Fifteen edits to a nanobody against a DUF4143 protein

The target is a DUF4143 domain-containing protein from bacteria, and the chain shown may be only one domain of it: MERHDISHPKALTDCVDHSLVSSVSSGILTNTGHLLENLVFTALRRLCPDISYYRTRGGREVDFIVTLRGRSRMLVQACESLAEPQTRKREISALSEAMEEQGLTDGTIVTRNEDERLETPGGVINILPAWRFLLELPESAE
The binder is a nanobody (VHH), and in both chains residues are numbered sequentially from the first one shown. Its starting sequence is: QVQLVESGGGLVQVGGSLRLSCVVSGSIFSPYTVGWYRQAPGKRREMVADIDGGDSTNYAGSVKGRFTISRDNAKKTSYLQMNNVKPEDTGVYYCRLGLVVHYWGQGTQVTVSS

A model of the two together, with the target as the first chain:
């Protein structure tokens, strides 16, 4: 996990859940199936130097948890397609569980081209095509 | 700095109508999704409606057909028209700018009475 700890202990000190895993999978570096994850990571890294991996108490995984300066935490999954039912169920379940544990109103799944708003007991899951995710990020310090 | 100011809250009778406004300052407005959330005492803040920069809207199932969200980019303002209100609509209504990174307003109270 050569890329996981990009240097900032603050992400760890800001986490209320002490079970957070702070590494990024090495698979992001070498597989065309991980191009979307690399895009999302790069976009988030521009805004926040400390990006962490999140593991729920039930063992489910979310690709990214980040805290922007003075803001609530964000949970972000990257998944090229949610068309396959088992993939869709796994991604939604993981994100929904993480949202509940972190007390968040919503979470994000970045996809190649799917755009959907899904209500869950834990809040709203925003399924966004990559272009819309990028558009909704702040460009610079205000 | 970014500020969101909600207004238009108050007391409204069951079945009545109310229009909320949210004015944004200190940020560009047009490309971002703006939304309305609400929170009843003892409950979590929940999504009510949002509208993106292209005027595409989403509504919570509980308000669909009764509430309408709109935006005026020249005034950096979002509106929530609440029609046929029900007791369950009572709560503090918050404006939110951004779908991914969020800026919140202070909220405006809406109370539905019979």
């Amino acid at each position: 996990m050569e890329r996981h700890d990009i240097s900032h202990p603050k992400a760890l000190t800001d986490c209320v859940d002490h079970s957070l895993v702070s590494s990024v999978s090495s698979g992001i570096l070498t597989n065309t199936g991980h191009l979307l994850e690399n895009l999302v990571f790069t976009a988030l890294r521009r805004l926040c130097p400390d990006i962490s991996y999140y593991r729920t108490r039930g063992g489910r995984e979310v690709d990214f948890i980040v805290t922007l300066r003075g803001r609530s935490r964000m949970l972000v999954q990257a998944c090229e397609s949610l068309a396959e039912p088992q993939t869709r169920k796994r991604e939604i379940s993981a994100l929904s569980e993480a949202m509940e544990e972190q007390g968040l109103t919503d979470g994000t799944i970045v996809t190649r081209n799917e755009d959907e708003r899904l209500e869950t007991p834990g809040g709203v899951i925003n399924i966004l095509p990559a272009w819309r995710f990028l558009l909704e990020l702040p460009e610079s310090a205000e | 700095q970014v500020q969101l100011v909600e207004s238009g809250g108050g007391l409204v009778q069951v079945g009545g109508s109310l229009r909320l406004s949210c004015v944004v300052s200190g940020s560009i407005f047009s490309p971002y999704t703006v939304g309305w959330y609400r929170q009843a005492p003892g409950k979590r803040r929940e999504m009510v409606a949002d509208i993106d920069g292209g005027d595409s809207t989403n509504y919570a199932g509980s308000v669909k057909g009764r509430f309408t969200i709109s935006r005026d980019n020249a005034k950096k303002t979002s509106y929530l028209q609440m029609n046929n209100v029900k007791p369950e609509d009572t709560g503090v209504y918050y404006c939110r700018l951004g779908l991914v990174v969020h800026y919140w307003g202070q909220g405006t109270q809406v109370t539905v009475s019979s």
Every structure and every effect described here was computed by a structure prediction model that scores the interface, and none has been confirmed by experiment.

The first variant was P31K/L99S/H102F. Carrying these edits, the complex with the target was predicted to be far less stable than the running best, which was still the starting design. Leu99, in CDR3, had packed on the target's Asn126, Leu128 and Glu136, and its backbone had hydrogen-bonded to Glu136. Pro31 in CDR1 and His102 in CDR3 had made only slight contacts. The model could not place the variant confidently, so its new contacts cannot be read. A small, polar serine probably filled the greasy site of Leu99 poorly, but the three edits came together and their shares cannot be separated. None was kept.

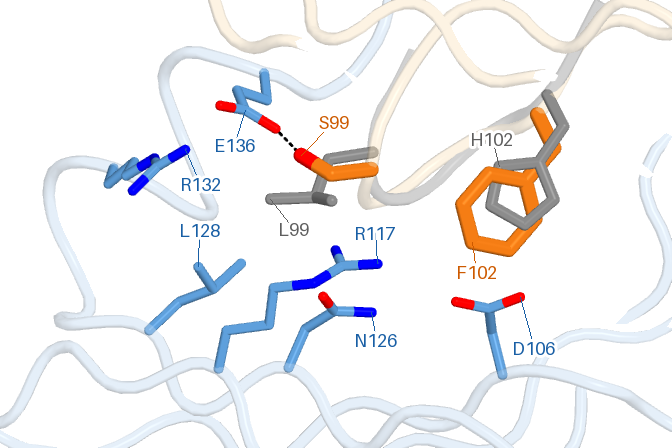
Close-up of L99S and H102F near the target's Asn126, Leu128 and Glu136, with the old side chains in gray, the new ones in orange and the target's residues in blue. The close-ups each come from a single predicted structure, whose polar contacts are dashed; the discussion ignores those that don't recur across predictions.

The next variant carried D52G. Seemingly, its predicted affinity for the target, compared with that of the running best, was about the same. Asp52, in CDR2, had formed a salt bridge with the target's Arg132, while Gly52, having no side chain, made only a passing contact there. The likely inference is that this salt bridge contributed little overall, perhaps because it was exposed to water. With no gain to show, the edit was not carried forward.

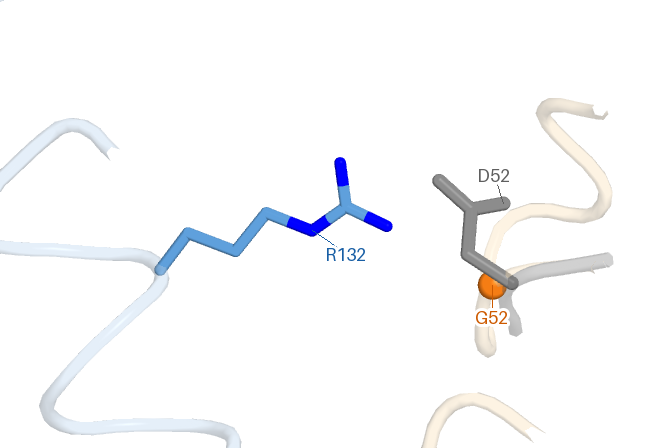
Close-up of D52G beside the target's Arg132.

V100S changed the middle of CDR3. Here's the takeaway for V100S: predicted binding deteriorated badly. Val100 had packed on the target's Phe133, Glu136 and Leu137, where a helix runs into a loop. No reliable pose emerged for the variant. Since this was the only edit, the loss belongs to it, and the probable reason is that a polar serine gave up hydrophobic contact with Phe133 and Leu137. Val100 stayed.

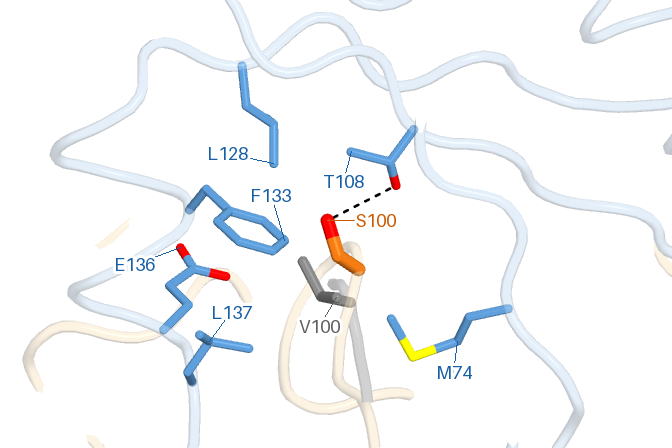
Close-up of V100S near the target's Phe133, Glu136 and Leu137.

D52N/Y103W followed. Introducing this pair into the binder increased its predicted affinity for the target. Asn52 lost the salt bridge with the target's Arg132 and kept only a light contact. In CDR3, Tyr103 had both packed on the target's Arg71 and hydrogen-bonded to it, whereas Trp103 kept just the packing. Tryptophan's larger aromatic surface may have made up for the lost hydrogen bond, though the pair was not tested apart. Both edits were carried forward.

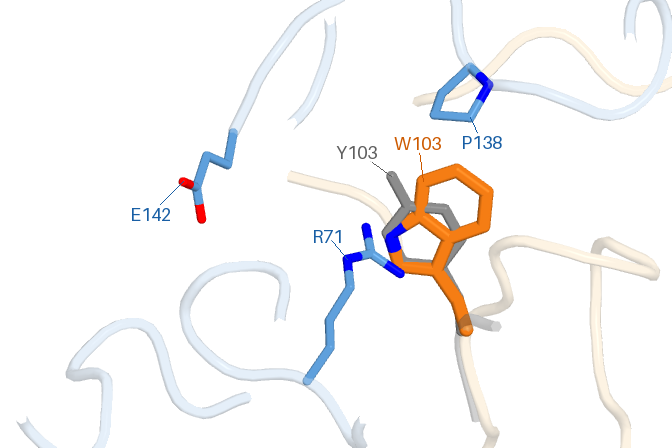
Close-up of Y103W near the target's Arg71, Pro138 and Glu142.

G54S was then made on that new background. Carrying it, the complex was predicted to be about as stable as the running best. Gly54, in CDR2, had no steady contact with the target, while Ser54 hydrogen-bonded to Arg132, and neighboring Asn52 now packed on the same arginine. In the framework, the side chain of Arg44 exchanged a hydrogen bond to the backbone of the target's Leu104 for one to the backbone of Pro121. The contacts do not explain why the added hydrogen bond brought no gain. Gly54 was retained for the time being.

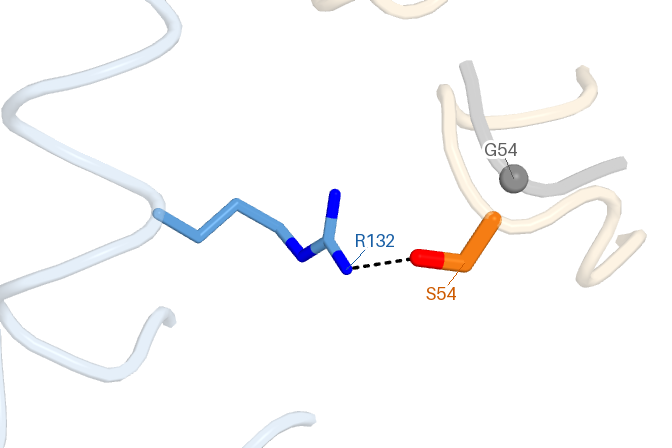
Close-up of G54S beside the target's Arg132.

N58L/W103Y came next. Seemingly, the variant's predicted affinity for the target, compared with that of the running best, was lower. Leu58, in CDR2, still packed on the target's Arg117, as Asn58 had, and Tyr103 still packed on Arg71, as Trp103 had. Arg44 lost its hydrogen bond to the backbone of Leu104. Tyrosine's smaller aromatic surface may have been part of the cost, but N58L was changed at the same time, so the blame stays shared. Neither edit was kept.

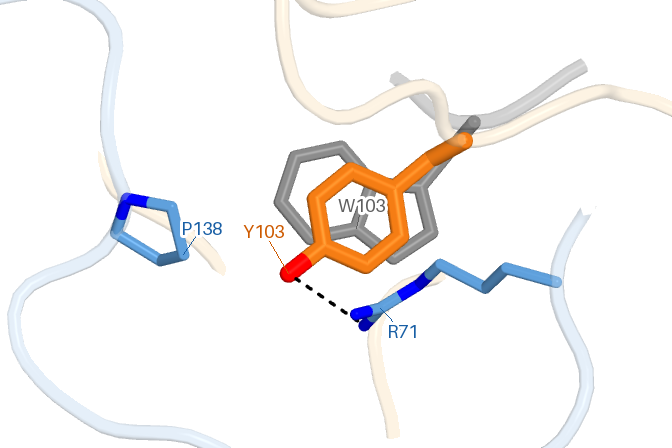
Close-up of W103Y near the target's Arg71 and Pro138.

R96Y altered the start of CDR3. Here's the takeaway for R96Y: binding was predicted to improve. Arg96 had formed a salt bridge with the target's Asp106, and Tyr96 instead made a faint contact with Arg117. His102 took over at Asp106, packing on it and hydrogen-bonding to it. The fair inference is that the salt bridge from Arg96 was not essential on this background. Tyr96 joined the running best.

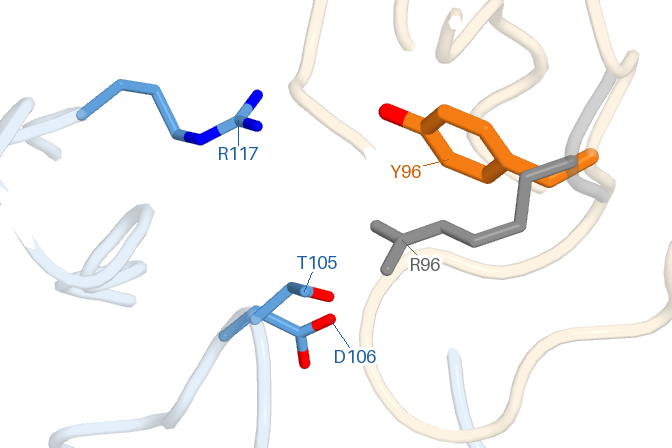
Close-up of R96Y near the target's Thr105, Asp106 and Arg117.

P31S/D50N touched CDR1 and CDR2. Introducing these edits into the binder sharply decreased its predicted affinity for the target. Pro31 had packed on the target's Leu135, and Asp50 had formed a salt bridge with Arg117. The variant had no trustworthy pose. Serine is a poorer hydrophobic partner for Leu135, and asparagine lacks the charge to pair with Arg117; either could have contributed, and the result does not say which. Pro31 and Asp50 remained.

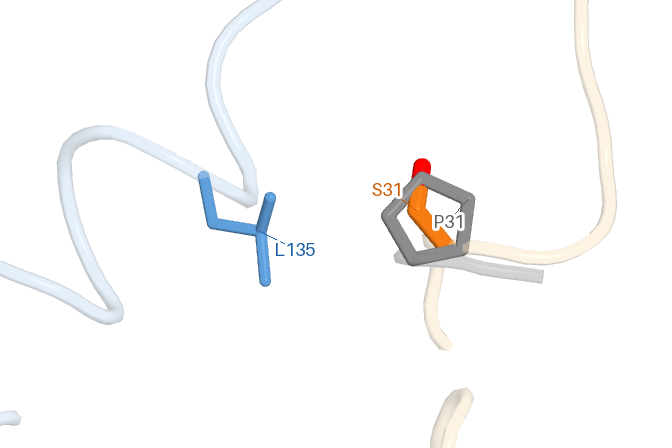
Close-up of P31S beside the target's Leu135.

G98I/L99W put bulk into CDR3. Carrying both edits, the complex was predicted to be far less stable than the running best. Gly98 had lightly touched the target's Glu136, and Leu99 still had its packing on Asn126, Leu128 and Glu136 along with its backbone hydrogen bond to Glu136. The model settled on no dependable arrangement. Both new side chains are much larger, so crowding is a reasonable inference, though not one that can be assigned to either edit. Both were dropped.

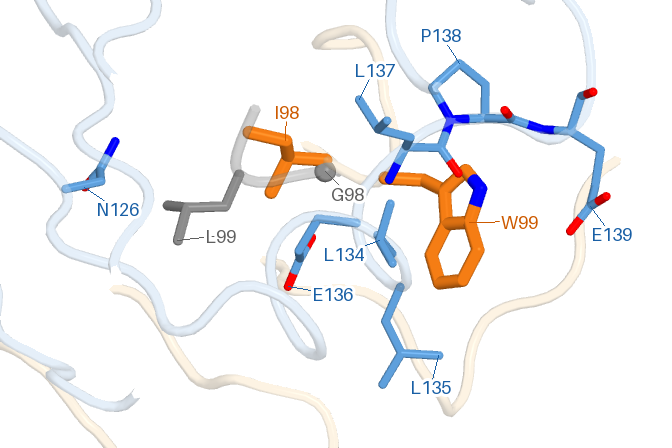
Close-up of G98I and L99W, laid onto the earlier design's pose, near the target's Asn126, Glu136 and Leu137.

Y32K/G53S returned to CDR1 and CDR2. Seemingly, the variant's predicted affinity for the target, compared with that of the running best, was higher. Tyr32 had packed on the target's Glu136; Lys32 still did, and added a salt bridge with Glu139. Gly53 had only grazed Arg132, whereas Ser53 hydrogen-bonded to it. Ile28 also came to pack on Glu139. A positive charge suits this acidic stretch, which may explain part of the gain, but the edits were not separated. Both were carried forward.

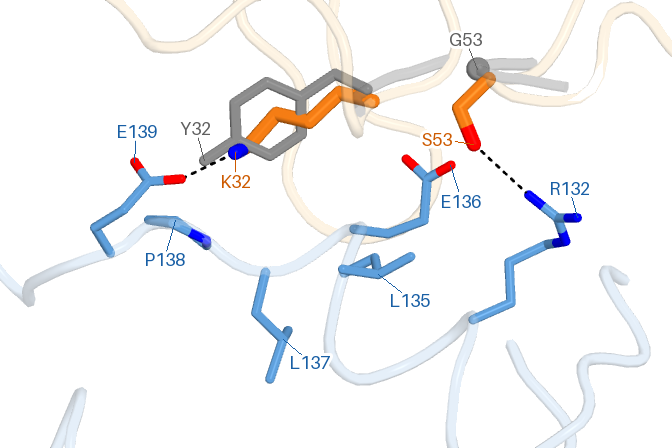
Close-up of Y32K and G53S near the target's Arg132, Glu136 and Glu139.

P31L/G54S/Y96R combined three sites, the last restoring the original arginine. Here's the takeaway for P31L/G54S/Y96R: binding was predicted to improve. Leu31 packed on the target's Leu135, as Pro31 had, and Ser54 hydrogen-bonded to Arg132. Arg96 made no steady contact. Elsewhere, Ser27 and the backbone of Ile28 gained hydrogen bonds to Glu139, and Trp103 gained one to Glu142, while Asp50 lost its salt bridge with Arg117 and His102 its hydrogen bond to Asp106. Leucine's flexible hydrophobic side chain may suit Leu135, but credit belongs to the set. All three were kept.

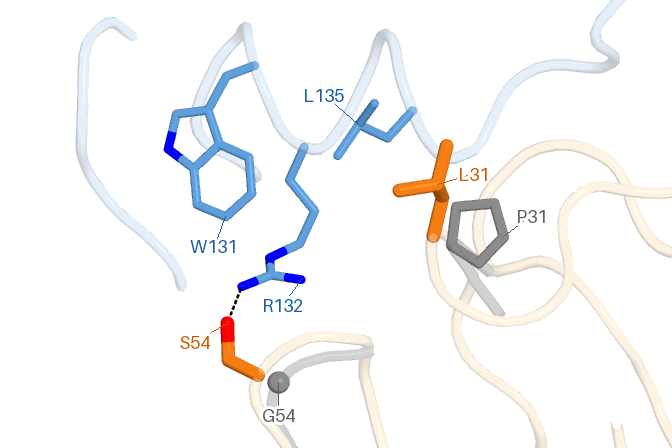
Close-up of P31L and G54S near the target's Trp131, Arg132 and Leu135.

S54K/W103Y was tried on that design. Introducing the pair into the binder greatly decreased its predicted affinity for the target. Lys54 lost the hydrogen bond that Ser54 had made to Arg132, and Tyr103 packed on Arg71 instead of packing on Pro138 and hydrogen-bonding to Glu142. The contacts of Ser27 and Ile28 with Glu139 vanished too. Salt bridges from Asp50 to Arg117 and from Arg96 to Asp106 appeared, as did a backbone hydrogen bond from Val100 to Glu136, yet they did not compensate. Lysine's charge probably sits badly near Arg132, though W103Y may share the blame. Neither edit was kept.

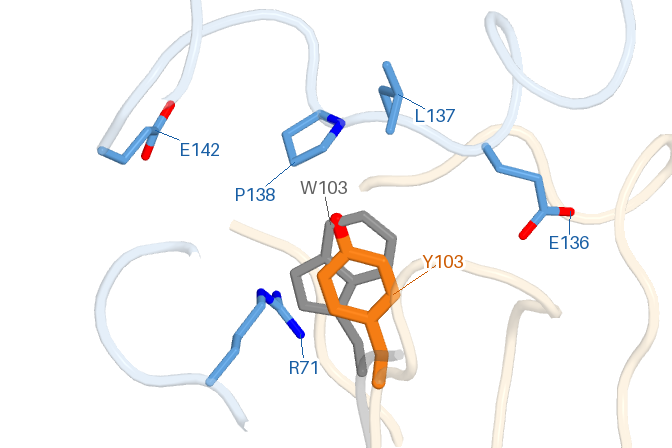
Close-up of W103Y near the target's Arg71, Pro138 and Glu142.

S27L/T33V/G98V spanned CDR1 and CDR3. Carrying these edits, the complex was predicted to be far less stable than the running best. Ser27 had hydrogen-bonded to the target's Glu139, Thr33 had hydrogen-bonded to Glu136 through both backbone and side chain, and Gly98 had lightly touched Glu136. No pose was firm enough to interpret. Leucine and valine side chains cannot form hydrogen bonds, a likely drawback beside these glutamates, but the three effects remain entangled. All were set aside.

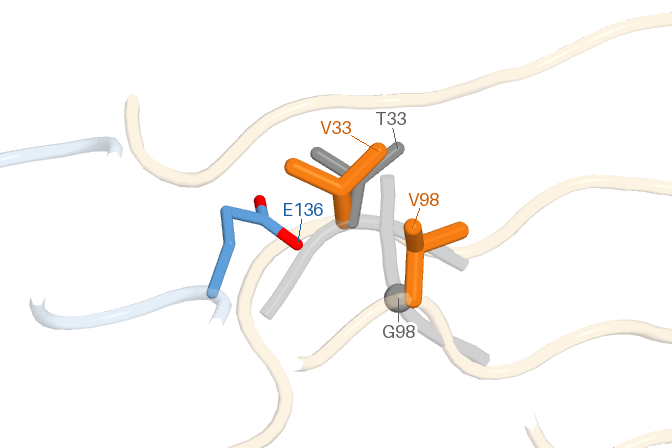
Close-up of T33V and G98V, laid onto the earlier design's pose, beside the target's Glu136.

S53P was a single edit in CDR2. Seemingly, the variant's predicted affinity for the target, compared with that of the running best, was far lower. Ser53 had hydrogen-bonded to Arg132, while Pro53 only skimmed Arg132 and Glu136. Leu31 lost its packing on Leu135, and Asn52 and Ser54 lost their contacts with Arg132. Asp50 and Arg96 regained salt bridges with Arg117 and Asp106, and His102 packed on Asp106, without rescuing the result. Proline's side chain cannot hydrogen-bond, which probably accounts for some of the loss. Ser53 stayed.

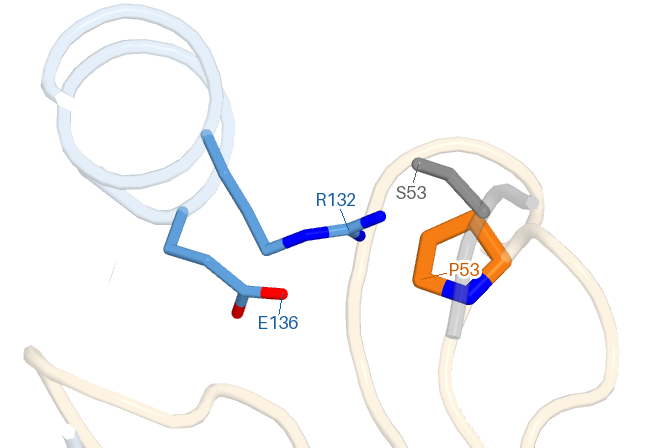
Close-up of S53P near the target's Arg132 and Glu136.

S54V/L99F/H102F was the last variant. Here's the takeaway for S54V/L99F/H102F: predicted binding deteriorated badly. Ser54 had hydrogen-bonded to Arg132, Leu99 had kept its packing and backbone hydrogen bond, and the backbone of His102 had hydrogen-bonded to Arg71. Again, no pose could be trusted. Phenylalanine may be too bulky for the site of Leu99, and valine cannot replace serine's hydrogen bond, but the edits cannot be told apart. None was kept.

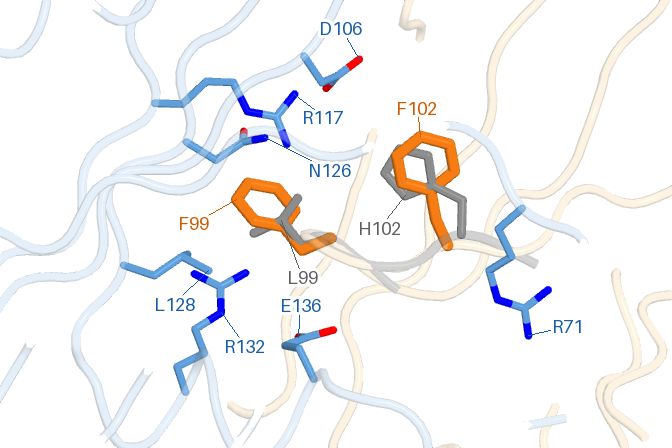
Close-up of L99F and H102F near the target's Arg71, Asn126, Leu128 and Glu136.

The overall best was therefore the P31L/G54S/Y96R variant, predicted to bind far better than the starting design. Relative to that start it carries P31L, Y32K, D52N, G53S, G54S and Y103W, with Arg96 back in place. Its sequence is: QVQLVESGGGLVQVGGSLRLSCVVSGSIFSLKTVGWYRQAPGKRREMVADINSSDSTNYAGSVKGRFTISRDNAKKTSYLQMNNVKPEDTGVYYCRLGLVVHWWGQGTQVTVSS

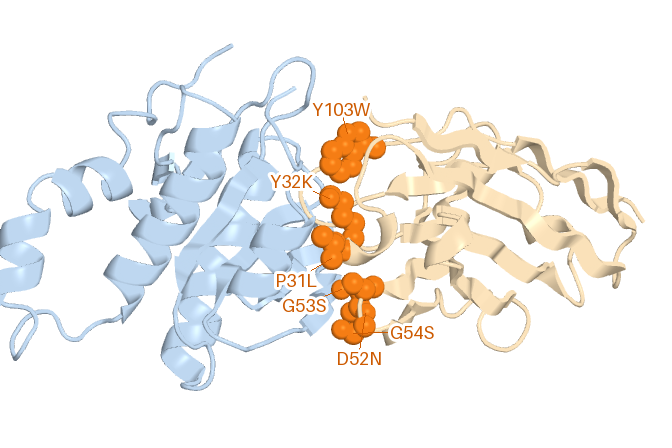
The whole final complex, with the target in pale blue, the binder in pale orange and the side chains that differ from the start as orange spheres.

Taken together, the predictions favor a binder that meets this target with a hydrophobic CDR3 center flanked by polar and charged contacts. Position 100 has the clearest case: it needs a hydrophobic side chain such as valine against Phe133 and Leu137. Leucine looks best at 99, since serine, tryptophan and phenylalanine all accompanied large losses, though always alongside other edits. Val101, never varied, packs on Leu68, Arg71, Met74 and Pro138 and is sensibly left alone. Tryptophan seems preferable to tyrosine at 103, again without an isolated test.

In CDR1, the predictions favor a hydrophobic residue at 31 facing Leu135, lysine at 32 near Glu136 and Glu139, and threonine at 33 for its hydrogen bonds to Glu136. In CDR2, small hydrogen-bonding residues suit 53 and 54 beside Arg132; proline at 53 is best avoided, and lysine or valine at 54 is doubtful. Position 52 does not need its negative charge. Bulk at 98 is also suspect, having appeared only in failed combinations. The salt bridges of Asp50 and Arg96 came and went without tracking the predicted outcome, so they are weak guides to design.